The target is the ergosterol biosynthesis protein-like protein from Phyllosticta.

Target sequence: MSSLLSYLPQAEGLLPKWLFQIGITAVGNLVQAYKTLQFTAQVYMSPDERVKPPPGASHPSLTSPLHSRTFGTWTLLQGLVRLYASYHVHEAGWYQLALITNVVAMWHFGSEWLLFGSVKWNKGLAAPVTVSVLTTAWMLLQYSEYVKA

Starting minibinder: GGAGKILIAIAASALASMIEDDEDLLRIVRDALDDDDDDDDDESDQRALFLLLILLQLTYNFDALEAAVDDDDDDTKKRIRKKRKKAVRALLR

Predicted complex (target, then binder):
């Protein structure tokens, strides 16, 4: 138990530990996105009820197997950035790159919901939008605590 | 400060929306949040925000697991919901 705790980021505060957690979670999200459409379809629920649910989903979604795998691959990439940044929060480049990944996620989900109208608001979308917005805000508020001039 | 409380409120609202169907879980989370409101400093705010974000992610993952189970398999769905409650209680300790 104590040896597992030594793998956590050792920098002070909870933000590095949160970045580590969402980085690790991204690996699970990749596996889920490759194994089933259900995970990805919950995020990308179509507002058009005439759209047939994809295989393994109970709700309308424009998600295809290729889209799900692409989403998983993107999730892994941004998760790895956040994971490595969790060990380098004092380095401006790593901090900013992790911050950018959260801004990109916020833009993607926000634009698909509000600009393109391709996705309706739902519980599956609420989680990634809330996480990306709050992590962005948290990192902006804590920037000067980690990145010293 | 004020910004930290706003973030906590947003996180709590999102979590409540995701677990609104589970009255027992809602009560557990609300009781934990009320206890956490004793301190008004930046470290307490970060602790609350961290906890709420982890709970949000945990709930999302369990909802995805439950959604992948066949609609007719009530026993598996009950086991998943039981594991979710157990995980939430462990996290709040």

The structures and binding effects below all come from a prediction model, so treat them as informed guesses rather than measurements.

Round 1 made two mutations in the binder's third helix, Q46M and L49M. Gln46 had hydrogen bonded to the target's Gln142, and Leu49 had rested against its Trp138. The modelled interaction was about as strong as before, so the starting design remained the baseline. Met49 kept the Trp138 contact, while Met46 only grazed the target, and the binder's Ala3 lost touch with Leu141. The hydrogen bond to Gln142 was apparently not essential.

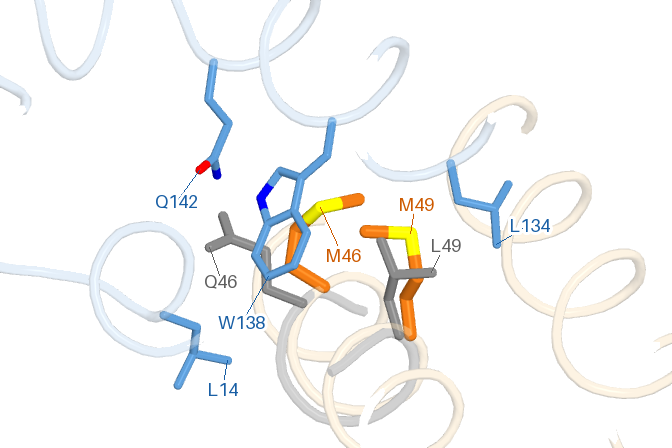
Q46M and L49M with Leu14, Leu134, Trp138 and Gln142, showing old side chains in gray, new ones in orange and target residues in blue. Each close-up shows one of several predicted models, with close polar atoms joined by dashes; some don't hold up in repeat predictions, and the text doesn't count them.

Round 2 combined L53V and D63N on the same helix. Leu53 had sat among the target's Trp18, Val131, Leu134 and Trp138, whereas Asp63 had just brushed Gln42. The design was predicted to bind far more weakly and was dropped. No reliable pose emerged, so there were no new contacts to inspect. I suspect the shorter, beta-branched valine fitted that hydrophobic patch poorly, but the loss of charge at position 63 could also have mattered.

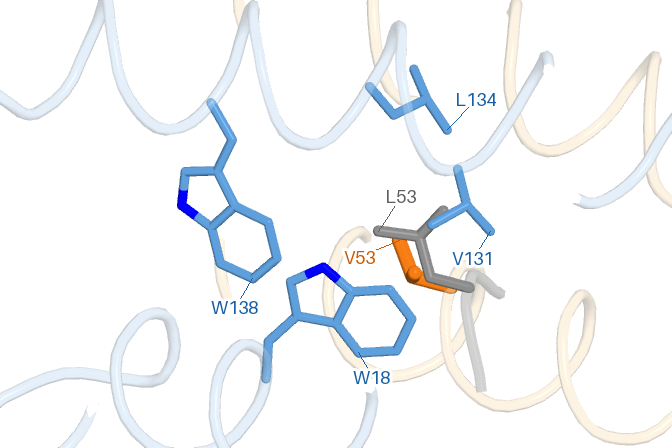
L53V with the target's Trp18, Val131, Leu134 and Trp138.

Round 3 tried N61H, where the binder's asparagine had lightly touched the target's Thr25 and Asn29. Predicted binding was essentially unchanged, and the baseline stayed. His61 merely skimmed Thr25 and Phe39. Elsewhere, the binder's Met18 gained a backbone hydrogen bond to Lys123 and its Gln57 met Trp18, but its Tyr60 left Phe39. Those shifts may have cancelled out.

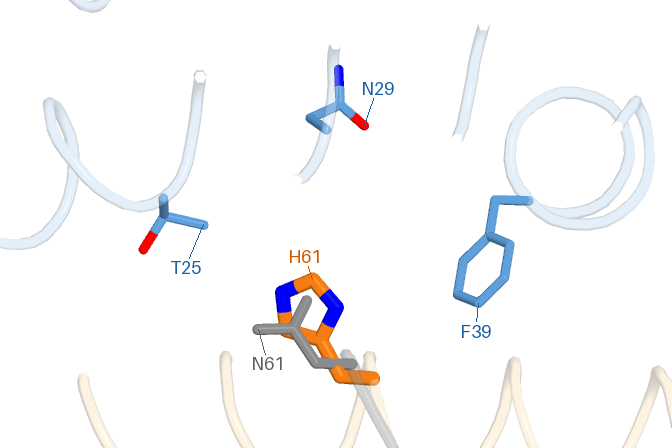
N61H with the target's Thr25, Asn29 and Phe39.

Round 4 replaced the same loosely engaged Asn61 with a larger ring, N61Y. The modelled interaction held level, and the mutation was not kept. Tyr61 made only glancing contact with the target's Gln32 and Phe39. The binder's Gln57 traded Thr25 for Trp18 and a hydrogen bond to Gln21, its Ala68 reached Gln38, and its Tyr60 again lost Phe39. An aromatic at position 61 seemed to rearrange its neighbours without finding a good seat itself.

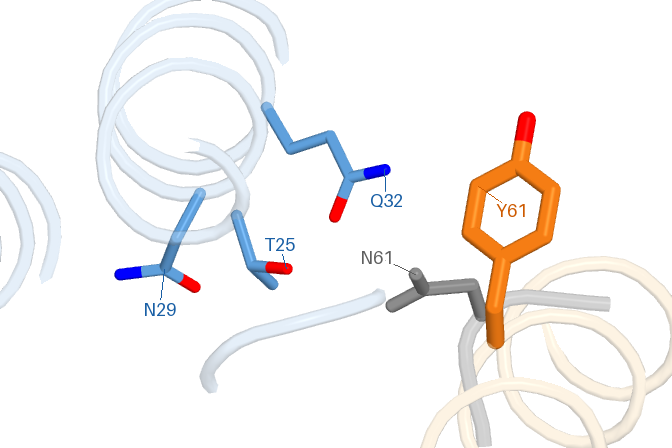
N61Y with the target's Thr25, Asn29 and Gln32.

Round 5 moved to the binder's first helix with S17Y. The serine had scarcely reached the target's Lys123. This design was predicted to bind far more tightly and became the baseline. Tyr17 lay against Trp121, Asn122, Lys123 and Ala126, and the binder's Glu20 also came to rest on Lys123. The ring probably covered a surface, where a target loop meets a helix, that serine was too small to use.

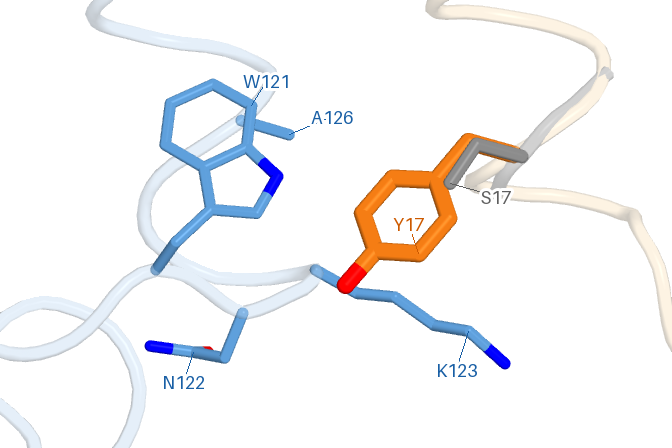
S17Y with the target's Trp121, Asn122, Lys123 and Ala126.

Round 6 made A14T, one helical turn away, where the alanine had leaned on the target's Thr130. The modelled interaction got stronger, and the mutation was carried forward. Thr14 packed against both Ala126 and Thr130 and hydrogen bonded to the latter. Threonine offers a methyl and a hydroxyl in a small volume, which plausibly suited this tight, partly polar spot.

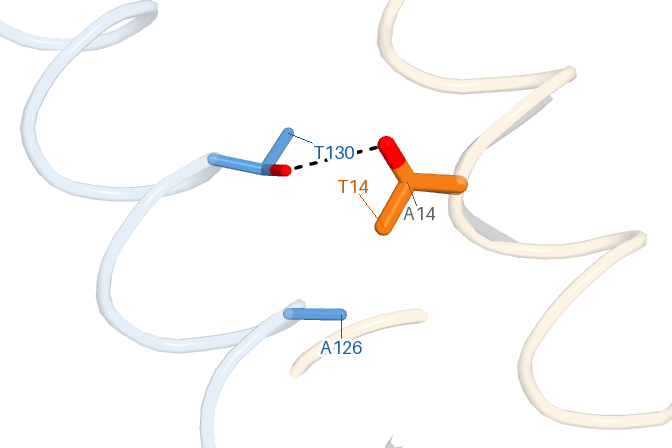
A14T with the target's Ala126 and Thr130.

Round 7 paired L7M in the first helix with A68Q in the third. Leu7 had contacted the target's Leu134 and Ala137, and Ala68 had been at the fringe of Gln38. Predicted binding tightened, and both mutations joined the baseline. Met7 kept the leucine's partners and extended to Leu141, while Gln68 only brushed Gln32 and Thr36. A long, flexible side chain following a hydrophobic helix face is the likelier explanation, though neither mutation was tested alone.

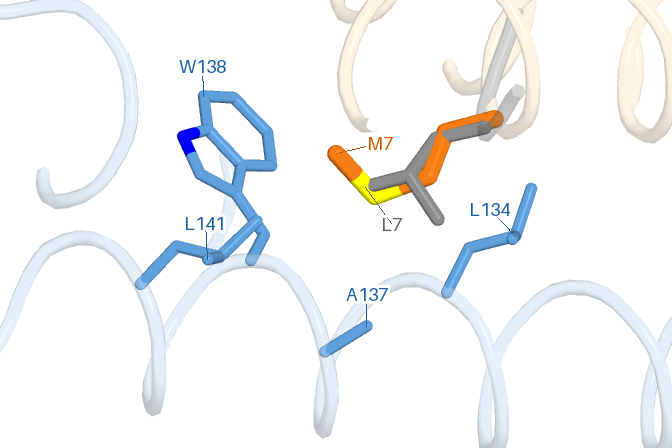
L7M with the target's Leu134, Ala137, Trp138 and Leu141.

Round 8 tested Q46Y with Y60W. By then Gln46 was only loosely near the target's Leu14, Trp138 and Gln142, while Tyr60 sat against Phe39, Val43, Ala127 and Pro128. The pair was predicted to bind about as well as the baseline and was set aside. Tyr46 settled on Trp138 and Gln142. Trp60 kept the tyrosine's partners, added Asn29 and Gly124, and hydrogen bonded to the Gly124 backbone. The contacts do not explain why this extra packing brought no gain.

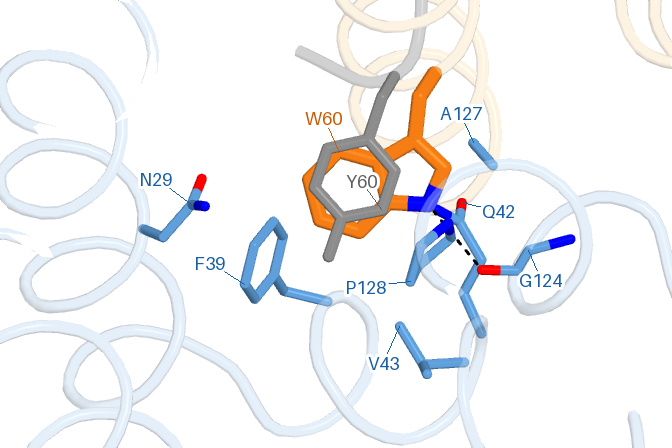
Y60W with the target's Asn29, Phe39, Gln42, Val43, Gly124, Ala127 and Pro128.

Round 9 introduced D36M and N61Q. Asp36, in a binder loop, had no consistent contact with the target, and Asn61 barely reached Asn29. The modelled interaction strengthened, making this the new baseline. Met36 stayed clear of the interface, but Gln61 formed a hydrogen bond to Asn29, presumably thanks to its extra methylene. It is tempting to credit that bond, but an indirect effect of the loop mutation could not be excluded.

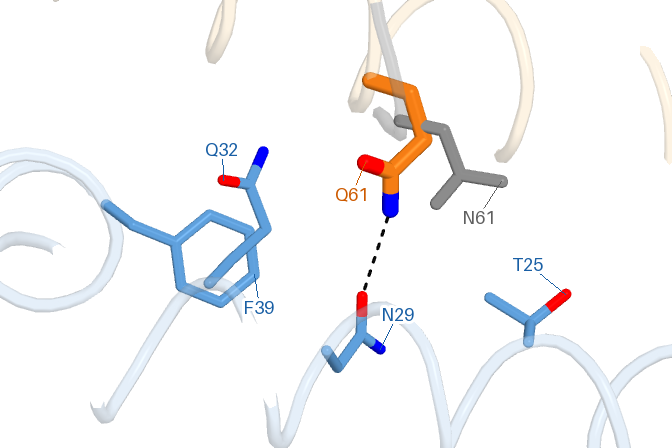
N61Q with the target's Thr25, Asn29, Gln32 and Phe39.

Round 10 made Q61D, replacing the glutamine that bonded to the target's Asn29. Predicted binding hardly moved, and Gln61 was retained. The shorter, charged Asp61 made no lasting contact, and the binder's Gln57 lost its hydrogen bond to Thr25. Since both bonds could go at no evident cost, the Asn29 bond looked like a doubtful explanation for the previous gain.

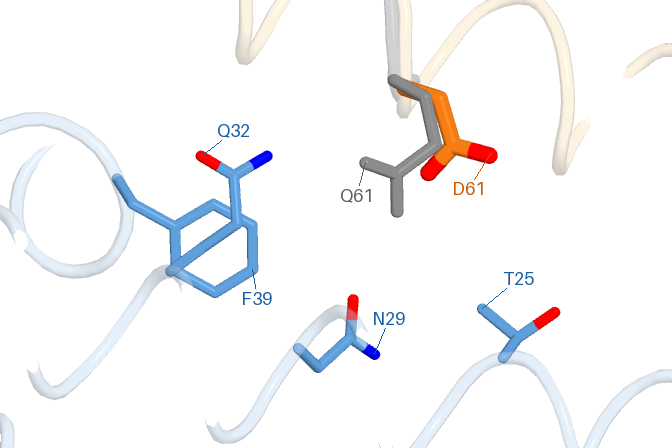
Q61D with the target's Thr25, Asn29, Gln32 and Phe39.

Round 11 shortened two binder side chains with Q57N and Q61A. Gln57 had packed against the target's Trp18 and Thr25 and hydrogen bonded to Thr25, while Gln61 had bonded to Asn29. The modelled interaction stayed about the same, as did the baseline. Asn57 reproduced the glutamine's contacts, and Ala61 had no steady partner. The binder's Ala67 picked up Phe39, while its Leu53 lost Val131 and its Tyr60 lost Val43. Either amide seemed adequate at position 57, and position 61 again looked forgiving.

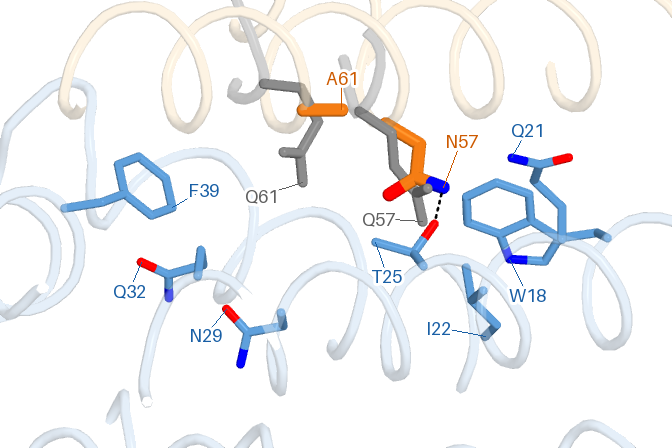
Q57N and Q61A with the target's Trp18, Gln21, Ile22, Thr25, Asn29, Gln32 and Phe39.

Round 12 tried A64G, removing a binder methyl group that had rested on the target's Phe39. There was no real change in predicted binding, and the alanine stayed. Gly64 was left barely touching the ring, suggesting that this small contact contributed little.

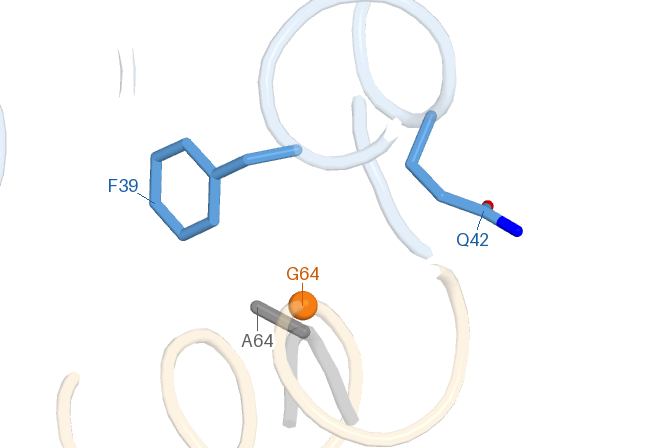
A64G with the target's Phe39 and Gln42.

Round 13 made F50P in the third helix. Phe50 had nestled among the target's Leu14, Lys17, Trp18 and Trp138. The modelled interaction got weaker, and the mutation was discarded. Pro50 held on to Leu14 and Trp138 only, and the binder's Arg47 and Ile54 lost Leu14 and Gln21, respectively. Losing the ring probably hurt, and proline, which lacks a backbone NH, may also have distorted the helix.

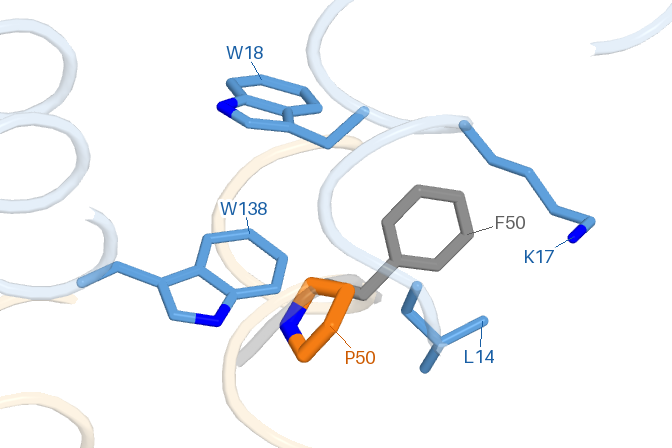
F50P with the target's Leu14, Lys17, Trp18 and Trp138.

Round 14 combined L53A and A67Y. Leu53 had occupied the patch formed by the target's Trp18, Val131, Leu134 and Trp138, and Ala67 had grazed Gln38 and Gln42. This design was predicted to bind more weakly and was not kept. Ala53 touched only Trp18. Tyr67 packed against Gln38, Gln42, Met45 and His59 and made a backbone hydrogen bond with Gln38, which the binder's Gln68 also contacted. Most likely these peripheral additions could not make up for lost central packing, although the two effects were not separated. Alanine is smaller than valine yet still gave a pose, so size alone did not explain round 2.

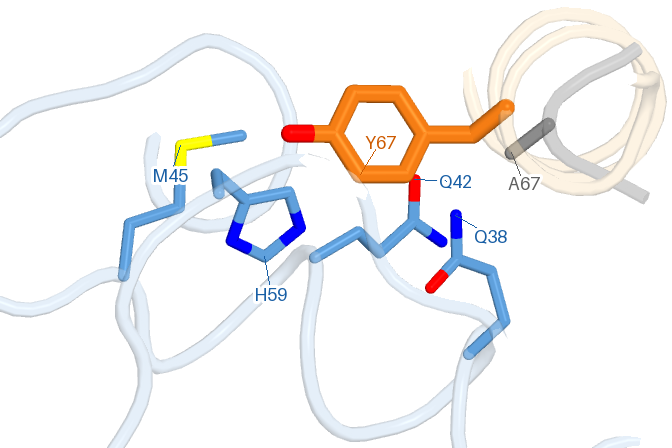
A67Y with the target's Gln38, Gln42, Met45 and His59.

Round 15 tested I54Q, where the binder's isoleucine had lain against the target's Trp18 and Gln21. The design was predicted to bind more tightly and took over as the baseline. Gln54 gave up that packing and hydrogen bonded to Gln21. The binder's Gln46 also gained a hydrogen bond to Trp138, and its Ala67 settled on Gln42. At the rim of the hydrophobic patch, an amide was probably a better partner for Gln21 than a hydrocarbon.

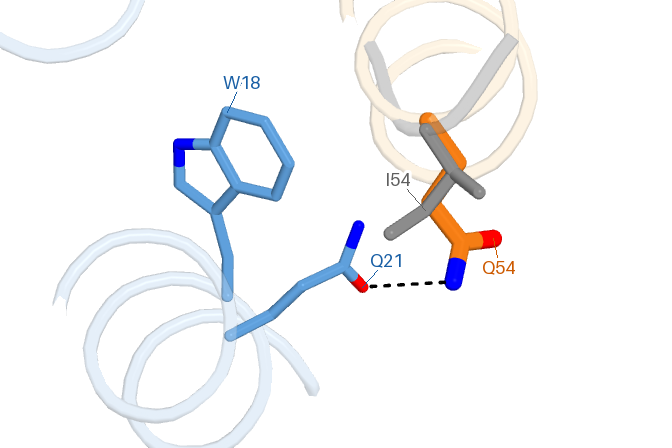
I54Q with the target's Trp18 and Gln21.

Round 16 brought in two glutamates, R27E and Q57E. Arg27, in the binder's second helix, had no stable target contact, while Gln57 had packed against Trp18 and Thr25 and hydrogen bonded to Gln21 and Thr25. The modelled interaction came out about even, so neither was adopted. Glu27 remained uninvolved, and Glu57 kept only the packing on Thr25. A new hydrogen bond from the binder's Gln61 to Gln32 may have compensated, or the lost bonds may have been worth little.

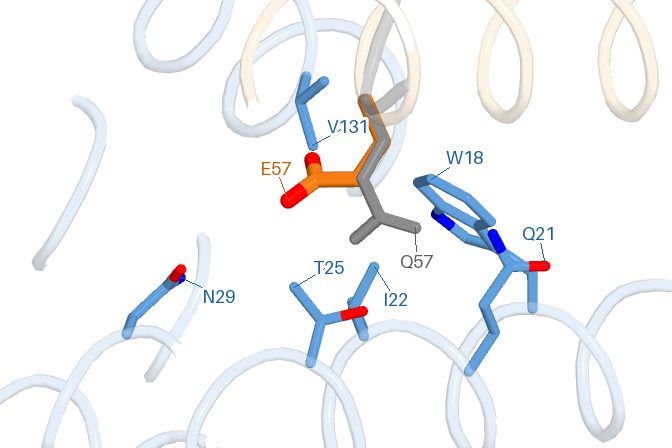
Q57E with the target's Trp18, Gln21, Ile22, Thr25, Asn29 and Val131.

Round 17 repeated A64G on the updated baseline, where Ala64 still leaned on the target's Phe39. Predicted binding was again level, and the mutation was left out. Gly64 skimmed Phe39 and Gln42, while the binder's Leu56 gained Val131 and its Ala67 gained Gln38. The methyl appeared dispensable in this background too.

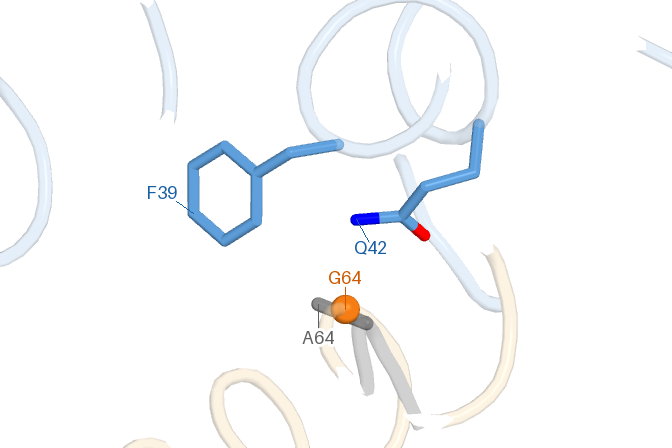
A64G with the target's Phe39 and Gln42.

The best design overall was the one from round 15, carrying L7M, A14T, S17Y, D36M, I54Q, N61Q and A68Q. It had a confidently modelled interface, including a salt bridge from the binder's Glu20 to Lys123, and was predicted to bind far more tightly than the starting design.

Final sequence: GGAGKIMIAIAASTLAYMIEDDEDLLRIVRDALDDMDDDDDDESDQRALFLLLQLLQLTYQFDALEAQVDDDDDDTKKRIRKKRKKAVRALLR

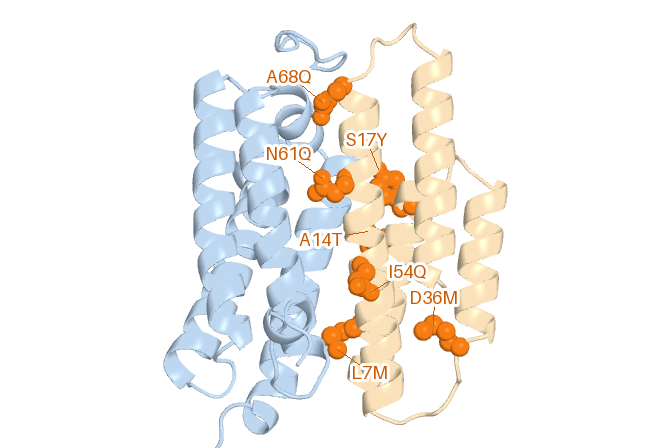
The final complex, with the target in pale blue, the binder in pale orange and the side chains that differ from the start as orange spheres.

For this target, the predictions favored a hydrophobic centre on the binder's third helix, with Phe50 and Leu53 against the target's Trp18, Trp138 and their neighbours. On the first helix they favored a large aromatic at position 17 for the Trp121 to Ala126 surface, a threonine at 14 to pair with Thr130 and, less certainly, a methionine at 7 reaching Leu141. At the rim, they preferred glutamine at 54, facing Gln21.

Binder positions 46, 49, 57, 61 and 64 tolerated the substitutions tried, and position 60 accepted either tyrosine or tryptophan, so extra bulk or hydrogen bonds there did not reliably strengthen predicted binding. The predictions argued against proline at 50 and, with the caveat that each test included a second mutation, against shrinking Leu53.